The starting design is an 82-residue minibinder that lays helices 1 and 4 against its target, a DUF4373 domain-containing protein from Alphaproteobacteria.

Target sequence: MLYSEIIIIYRKNYFGEMQITAEKITAFYDLPFGGKESGRFRLSMKLLRQLVGRKRLYPEDIQELSRALYERGFILIDMETFFVVLNTRSFASYRRLNDSSLNVSGEKPA

Starting binder: NRIYEELKELFKLAYNIIKNIEDPEIRSRAKKLIEELESGLEKGNISKEEAIEKLEEFLEMMPEKLKKAAEAVVEAIINILQ

A model of the two together, with the target as the first chain:
């Protein structure tokens, strides 16, 4: 049995399928591509199926993957034909609903 | 050919990973290896066993920081080939 086949089998036997997929997806977040050094990306439903290793993904599968990604600090946004992956830290600068400031400098640093 | 069409996006991911190999000699060899694999699958000139061997060679040459991304792509390709 080849090295890569052994690793694939071991990881599946030790971890849940969606935990493995979440690990795969997050590996790309720090990788430079698409003109950026790191950060958010999108992927098609087809590519997501390929990374999971399934021909079909049901809503329950997407929900489980979302939870696995959330545990790793990532949000999966389901846009039906593609998905967005982003770090939960990207929300820290979003304006708060209870912020009465009219300044156009974004989330207040102080 | 239908199998190759299914793999096209995965090959794009592989090339993106290869671009991040710092050692130019390893990067060049990895690129040639994946190009030969892609060409062989497109033309039907490579067996499943030969394709898997090339993918494992690709993994073995990956620097540690790229191993997880490379494993993801290789695992997906192997799964489709089987």
């Amino acid at each position: 049995m080849l090295y890569s086949e052994i690793i694939i089998i071991y990881r599946k036997n030790y971890f849940g399928e969606m935990q493995i997929t979440a690990e795969k997806i997050t590996a790309f977040y720090d990788l430079p591509f698409g003109g950026k050094e790191s950060g958010r990306f999108r992927l098609s439903m087809k590519l997501l199926r390929q990374l999971v290793g399934r021909k079909r993904l049901y809503p329950e599968d997407i929900q489980e993957l979302s939870r696995a990604l959330y545990e790793r600090g990532f949000i999966l946004i389901d846009m039906e034909t593609f998905f967005v992956v982003l770090n939960t830290r990207s929300f820290a600068s979003y304006r708060r609903l209870n912020d009465s400031s009219l300044n156009v400098s974004g989330e207040k640093p102080a | 050919n239908r199998i190759y069409e299914e793999l096209k996006e995965l090959f794009k991911l592989a090339y993106n990973i290869i671009k991040n190999i710092e050692d130019p000699e390893i990067r060049s060899r990895a690129k040639k290896l994946i190009e030969e694999l892609e060409s062989g699958l497109e033309k039907g000139n490579i067996s499943k066993e030969e394709a898997i061997e090339k993918l494992e060679e690709f993994l073995e040459m990956m620097p540690e920081k790229l191993k997880k991304a490379a494993e993801a792509v290789v695992e997906a390709i192997i799964n489709i080939l089987q």

Every structure and binding outcome here is a computed prediction, not a laboratory measurement.

On binder helix 1, L13 rests against target F28 and L47, N16 meets target F33, and N20 hydrogen-bonds to the backbone of target P32. On helix 4, A69 touches target F28, while K68 and E75 form salt bridges with target E23 and K24, respectively. Binder E6, L10 and I80 gather around target Q50. Each mutant is made from and compared with the baseline, the best design so far, and all substitutions are in the binder.

## Mutant 1

Q: What happens with E6H in helix 1 and E71P in helix 4?

A: The pair is predicted to be highly damaging. Binder E6 had a backbone hydrogen bond with target Q50, while E71 had no lasting contact. The mutant cannot be placed reliably, so its contacts are unknown. Proline may disrupt helix 4, but either substitution could be responsible.

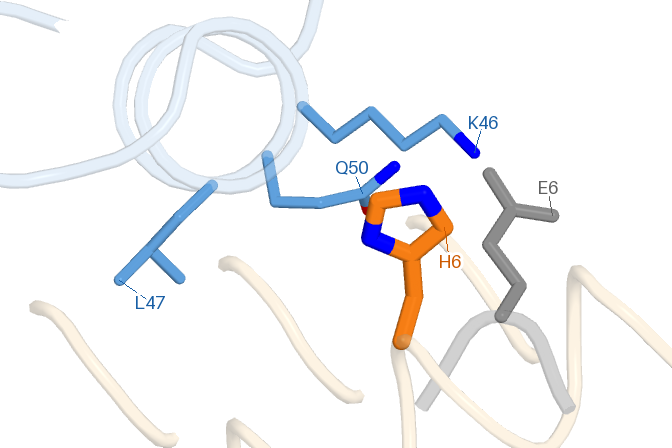
E6H near target K46, L47 and Q50, with the old side chain gray, the new one orange and target residues blue. Each close-up shows one of several predicted models, with close polar atoms joined by dashes; the text goes by what most predictions agree on, which may be fewer bonds.

## Mutant 2

Q: How do I17F in helix 1 and I80N in helix 4 fare?

A: They rank far worse. Binder F17 keeps isoleucine's contact with target F28 and adds target L31, and binder E6 gains a salt bridge to target K46. However, N80 only grazes target Q50, where I80 sat closely. That loss, or crowding by the new ring, may outweigh the gains.

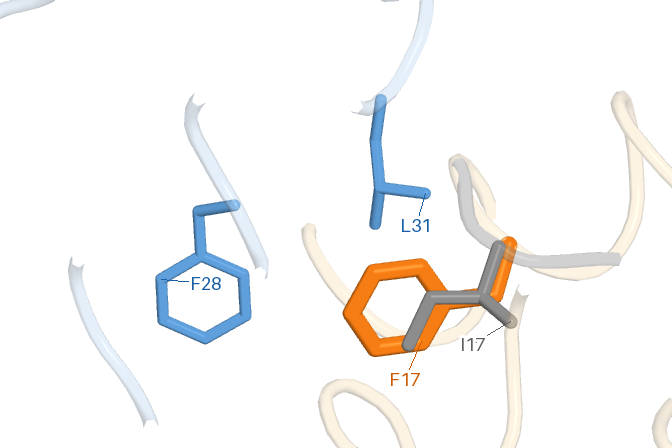
I17F beside target F28 and L31.

## Mutant 3

Q: What follows from L10P in helix 1 and A69P in helix 4?

A: This mutant is predicted to bind more tightly and becomes the baseline. Binder P10 retains the contact with target Q50, and P69 touches target A27 as well as F28. Binder A72 gains contact with target F28 as I17 loses it, and binder E6 adds a hydrogen bond to target Q50. Proline often strains helices, but its compact nonpolar ring may suit these sites. Neither substitution can be credited alone.

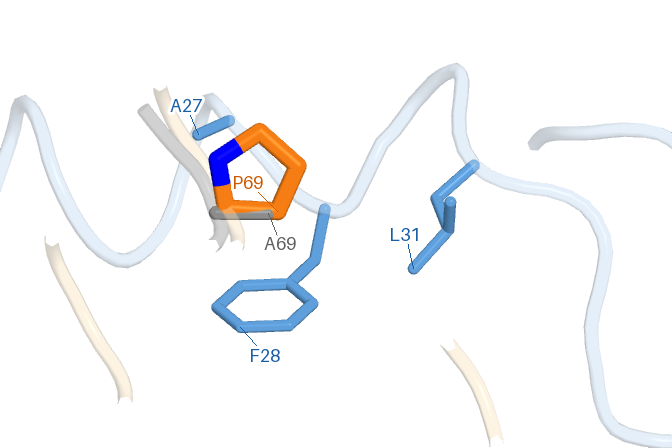
A69P with target A27, F28 and L31.

## Mutant 4

Q: Helix 1 receives E6T and E9Y. What is the result?

A: The mutant underperforms badly in silico. Binder T6 keeps the backbone hydrogen bond with target Q50 but loses glutamate's additional bond there. Y9 leans on target K46, whereas E9 brushed target L47 and Q50. Removing negative charges near that lysine may be the cost.

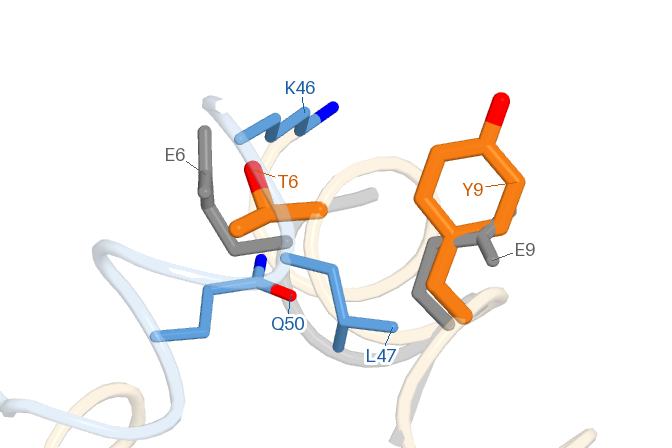
E6T and E9Y near target K46, L47 and Q50.

## Mutant 5

Q: What if E6H is paired with N16V, also in helix 1?

A: Binding is predicted to weaken. Binder H6 keeps only the backbone bond with target Q50, while V16 touches target F33 as asparagine did. Binder I17 regains target F28, and binder N79 loses target G53. The missing hydrogen bond is a plausible contributor, though valine may share the blame.

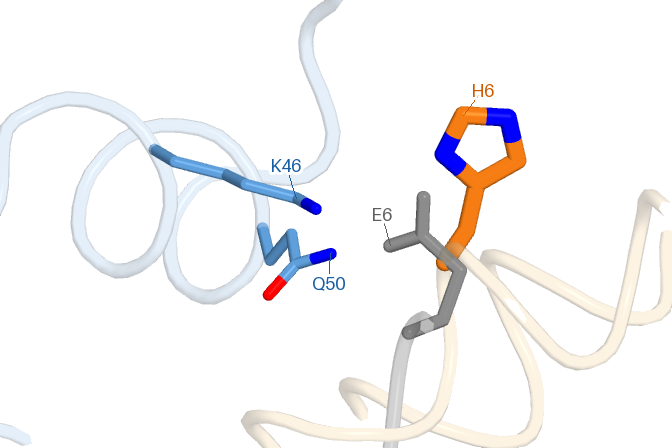
E6H beside target K46 and Q50.

## Mutant 6

Q: How does the design respond to E6K in helix 1 and A72G in helix 4?

A: It ranks far worse. In the baseline, binder E6 bonds to target Q50 and A72 nestles against target K24 and F28, but the mutant has no trustworthy placement to compare. Lysine might repel target K46, and glycine might loosen the helix while removing a useful methyl group.

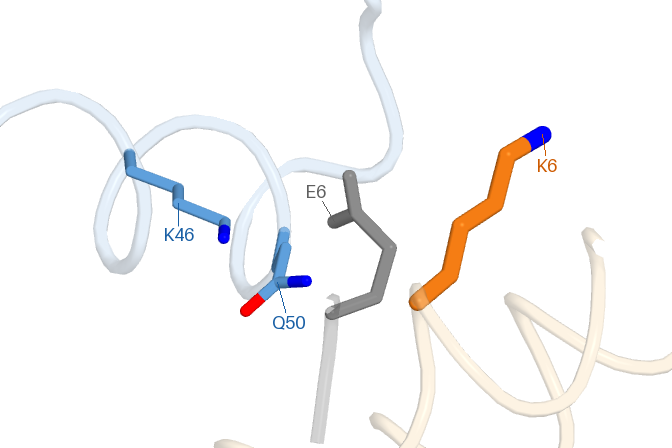
E6K with target K46 and Q50.

## Mutant 7

Q: What do L66M and E75D, both in helix 4, do?

A: Together they are predicted to be damaging. Binder M66 sits against target L31, which leucine only skimmed, and D75 preserves both the close contact and the salt bridge with target K24. These contacts do not explain the decline, although aspartate is generally less comfortable in a helix than glutamate.

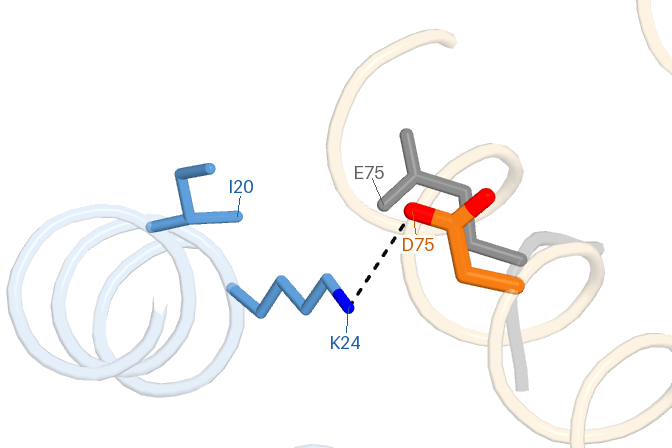
E75D near target I20 and K24.

## Mutant 8

Q: Where does a mutant with N20I in helix 1 and P69T in helix 4 rank?

A: It ranks worse than the baseline. Binder I20 still touches target L31 and P32, but its side chain cannot make asparagine's hydrogen bond to the P32 backbone. Binder T69 keeps target A27 and F28 and adds L31. Among other shifts, binder A72 loses target F28. The lost bond or the resettling of helix 4 could account for the result.

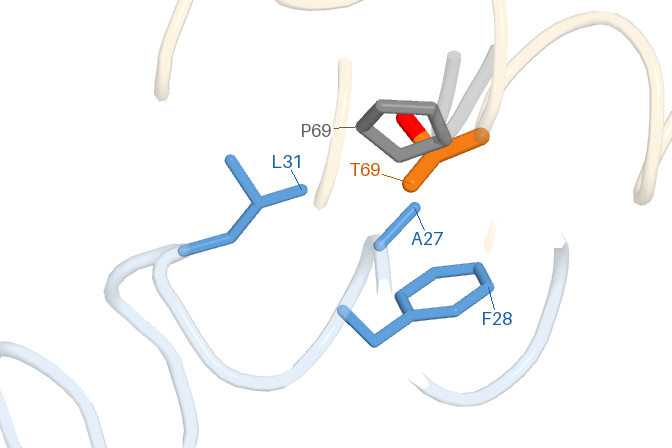
P69T beside target A27, F28 and L31.

## Mutant 9

Q: What is the effect of I80T alone, in helix 4?

A: It is predicted to be advantageous and joins the prolines in the baseline. Isoleucine simply lay against target Q50, whereas threonine hydrogen-bonds to it. Binder E9 also gains a hydrogen bond to target S44, and binder P10 and V73 reach target L47 and F28, respectively, though binder E6 loses its extra bond to Q50. A small hydroxyl side chain seems to suit the glutamine's amide. Polarity alone may not suffice, since N80 hardly engaged it in mutant 2.

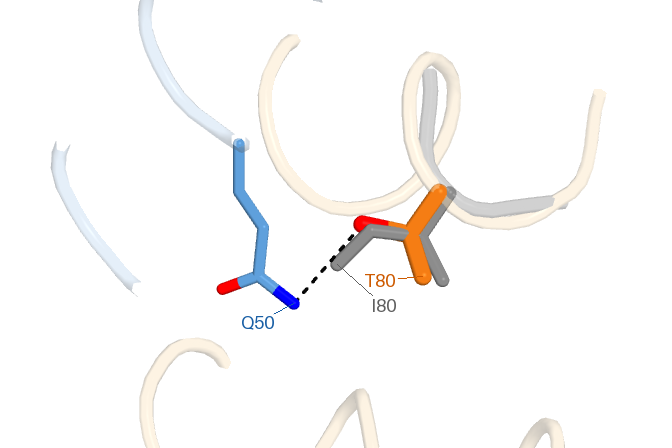
I80T at target Q50, with the old binder laid onto the new pose.

## Mutant 10

Q: How does N16L in helix 1 compare?

A: It underperforms in silico. Binder L16 keeps the contact with target F33 and adds target L31, so lost contacts are not the explanation. The position may be partly exposed and prefer a polar side chain, which would also fit the valine in mutant 5.

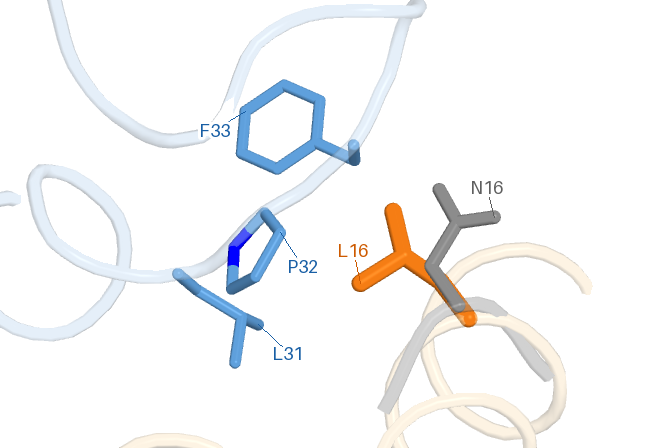
N16L with target L31, P32 and F33.

## Mutant 11

Q: What comes of E6Y in helix 1 together with E75Y in helix 4?

A: The mutant is predicted to bind much more weakly. Binder Y6 retains the contacts with target K46 and Q50. Y75, however, trades glutamate's salt bridges to target R11 and K24 for contact with target Y10 and L51. The binder shifts, its V73 leaves target F28, and its N79 loses a hydrogen bond to the target Q50 backbone. The bulky ring at 75 may drive this movement, but it is not tested alone.

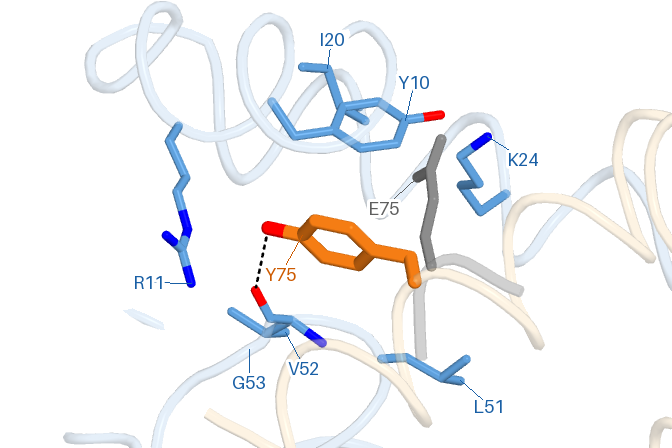
E75Y among target residues including Y10, R11, K24 and L51.

## Mutant 12

Q: What does N16W do in helix 1?

A: It is predicted to be severely damaging. Binder W16 meets target F33 as asparagine did, while binder A76 loses contact with target L51. The large ring may disturb how the binder sits. Valine, leucine and tryptophan all appear in poorer designs, suggesting that hydrophobicity is unhelpful at this position.

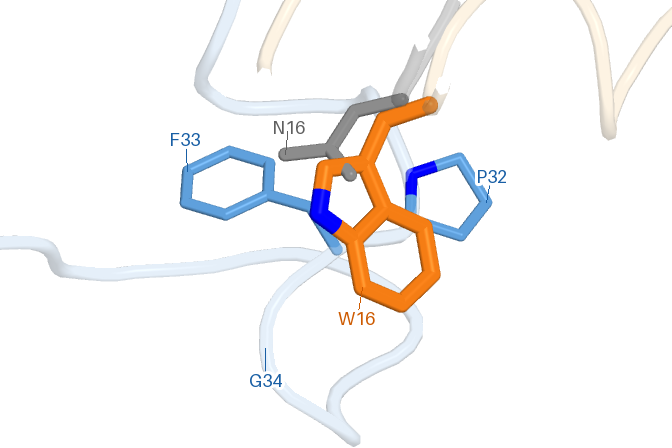
N16W near target P32, F33 and G34.

## Mutant 13

Q: How does I78V in helix 4 fare?

A: It is predicted to be tolerated, ranking about the same, and the baseline keeps I78. The shorter valine gives up isoleucine's contact with target I8, which suggests that this contact contributes little.

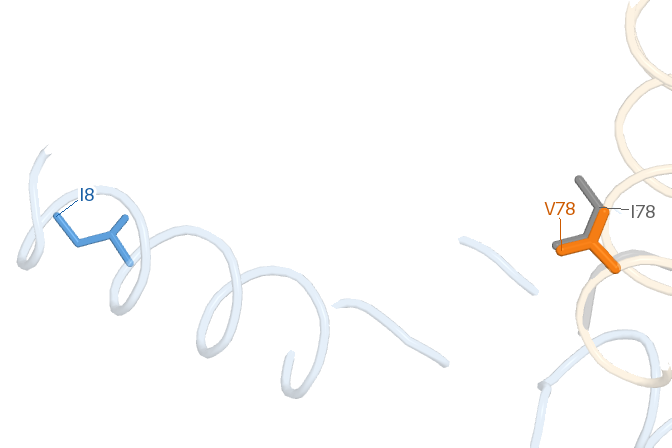
I78V beside target I8.

## Mutant 14

Q: What happens with E49K in helix 3 and P69V in helix 4?

A: The ranking is essentially unchanged, and neither is carried forward. Binder K49 loses glutamate's contact with target L2, while V69 covers target A27 and F28 just as proline did. A compact nonpolar side chain may be enough at 69, unless the substitutions offset each other.

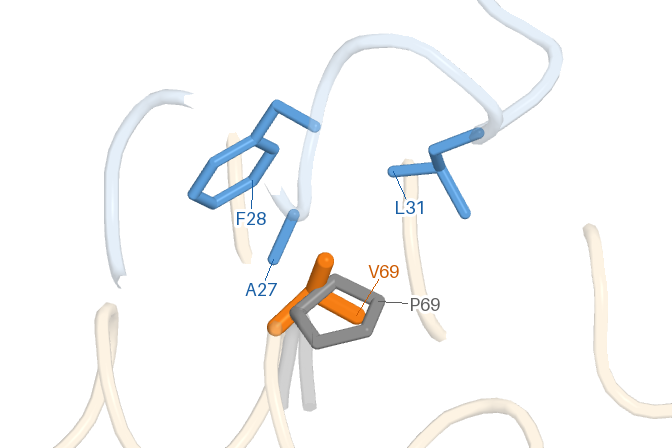
P69V with target A27, F28 and L31.

## Mutant 15

Q: Helix 4 receives V73T and E75S. What is the result?

A: The mutant outperforms the baseline in silico and replaces it. Binder T73 only grazes target F28, which valine touched more fully. S75 hydrogen-bonds to target K24, giving up glutamate's salt bridges to target R11 and K24 and its contact with target I8. The sparser contacts do not readily explain the gain. Serine may fit more easily beside the lysine, but its effect cannot be separated from threonine's.

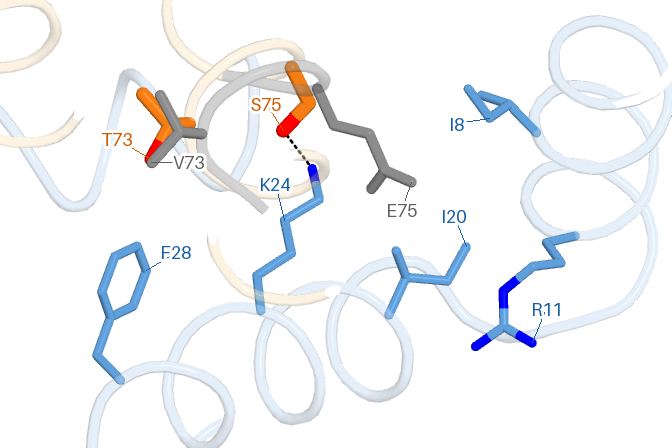
E75S and V73T near target I8, R11, I20, K24 and F28.

## Mutant 16

Q: How do E56Y in helix 3 and A72Y in helix 4 compare with the baseline?

A: They rank worse and are not kept. Binder position 56 has no lasting target contact before or after. Binder Y72 retains target K24 and F28 and reaches target A27, which binder P69 now loses. The ring may be displacing its neighbor where alanine fitted closely.

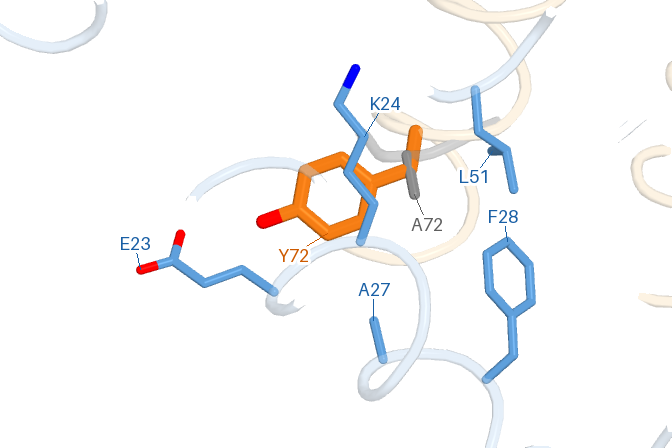
A72Y among target E23, K24, A27, F28 and L51.

## What the target favors

The best design is mutant 15, carrying L10P, A69P, V73T, E75S and I80T. It ranks far better than the start, and its interface is predicted with confidence.

Final binder: NRIYEELKEPFKLAYNIIKNIEDPEIRSRAKKLIEELESGLEKGNISKEEAIEKLEEFLEMMPEKLKKPAEATVSAIINTLQ

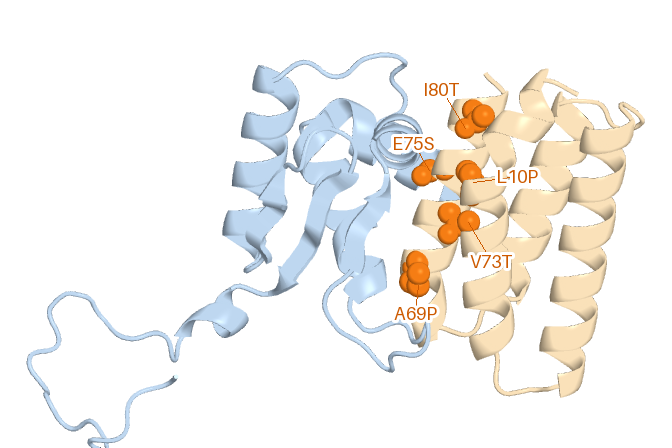
The final complex, with the target pale blue, the binder pale orange and side chains that differ from the start as orange spheres.

The predictions favor nonpolar cover for target A27, F28, L47 and L51, supplied by binder P10, L13, P69, A72 and A76. Position 69 appears to accept proline or valine, while alanine looks preferable to glycine or tyrosine at 72, though that evidence comes from paired substitutions. L13 and A76 are never varied.

Around this patch, the predictions favor polar side chains. Binder T80, bonding to target Q50, has the clearest individual support, along with N16 beside target F33. Binder N20 and N79 bond to the target backbone at P32 and Q50, and binder E9 and S75 bond to target S44 and K24, respectively. Binder E6 pairs with target K46, and every mutant replacing it ranks worse, although each carries another substitution.

The predictions argue against hydrophobic replacements at binder position 16 and, less directly, against removing the charge at 6 or the amide at 20. Every mutant that introduces a large aromatic side chain also underperforms, even when it adds contacts. On this surface, modest side chains with well-placed hydrogen bonds are predicted to serve better than extra bulk.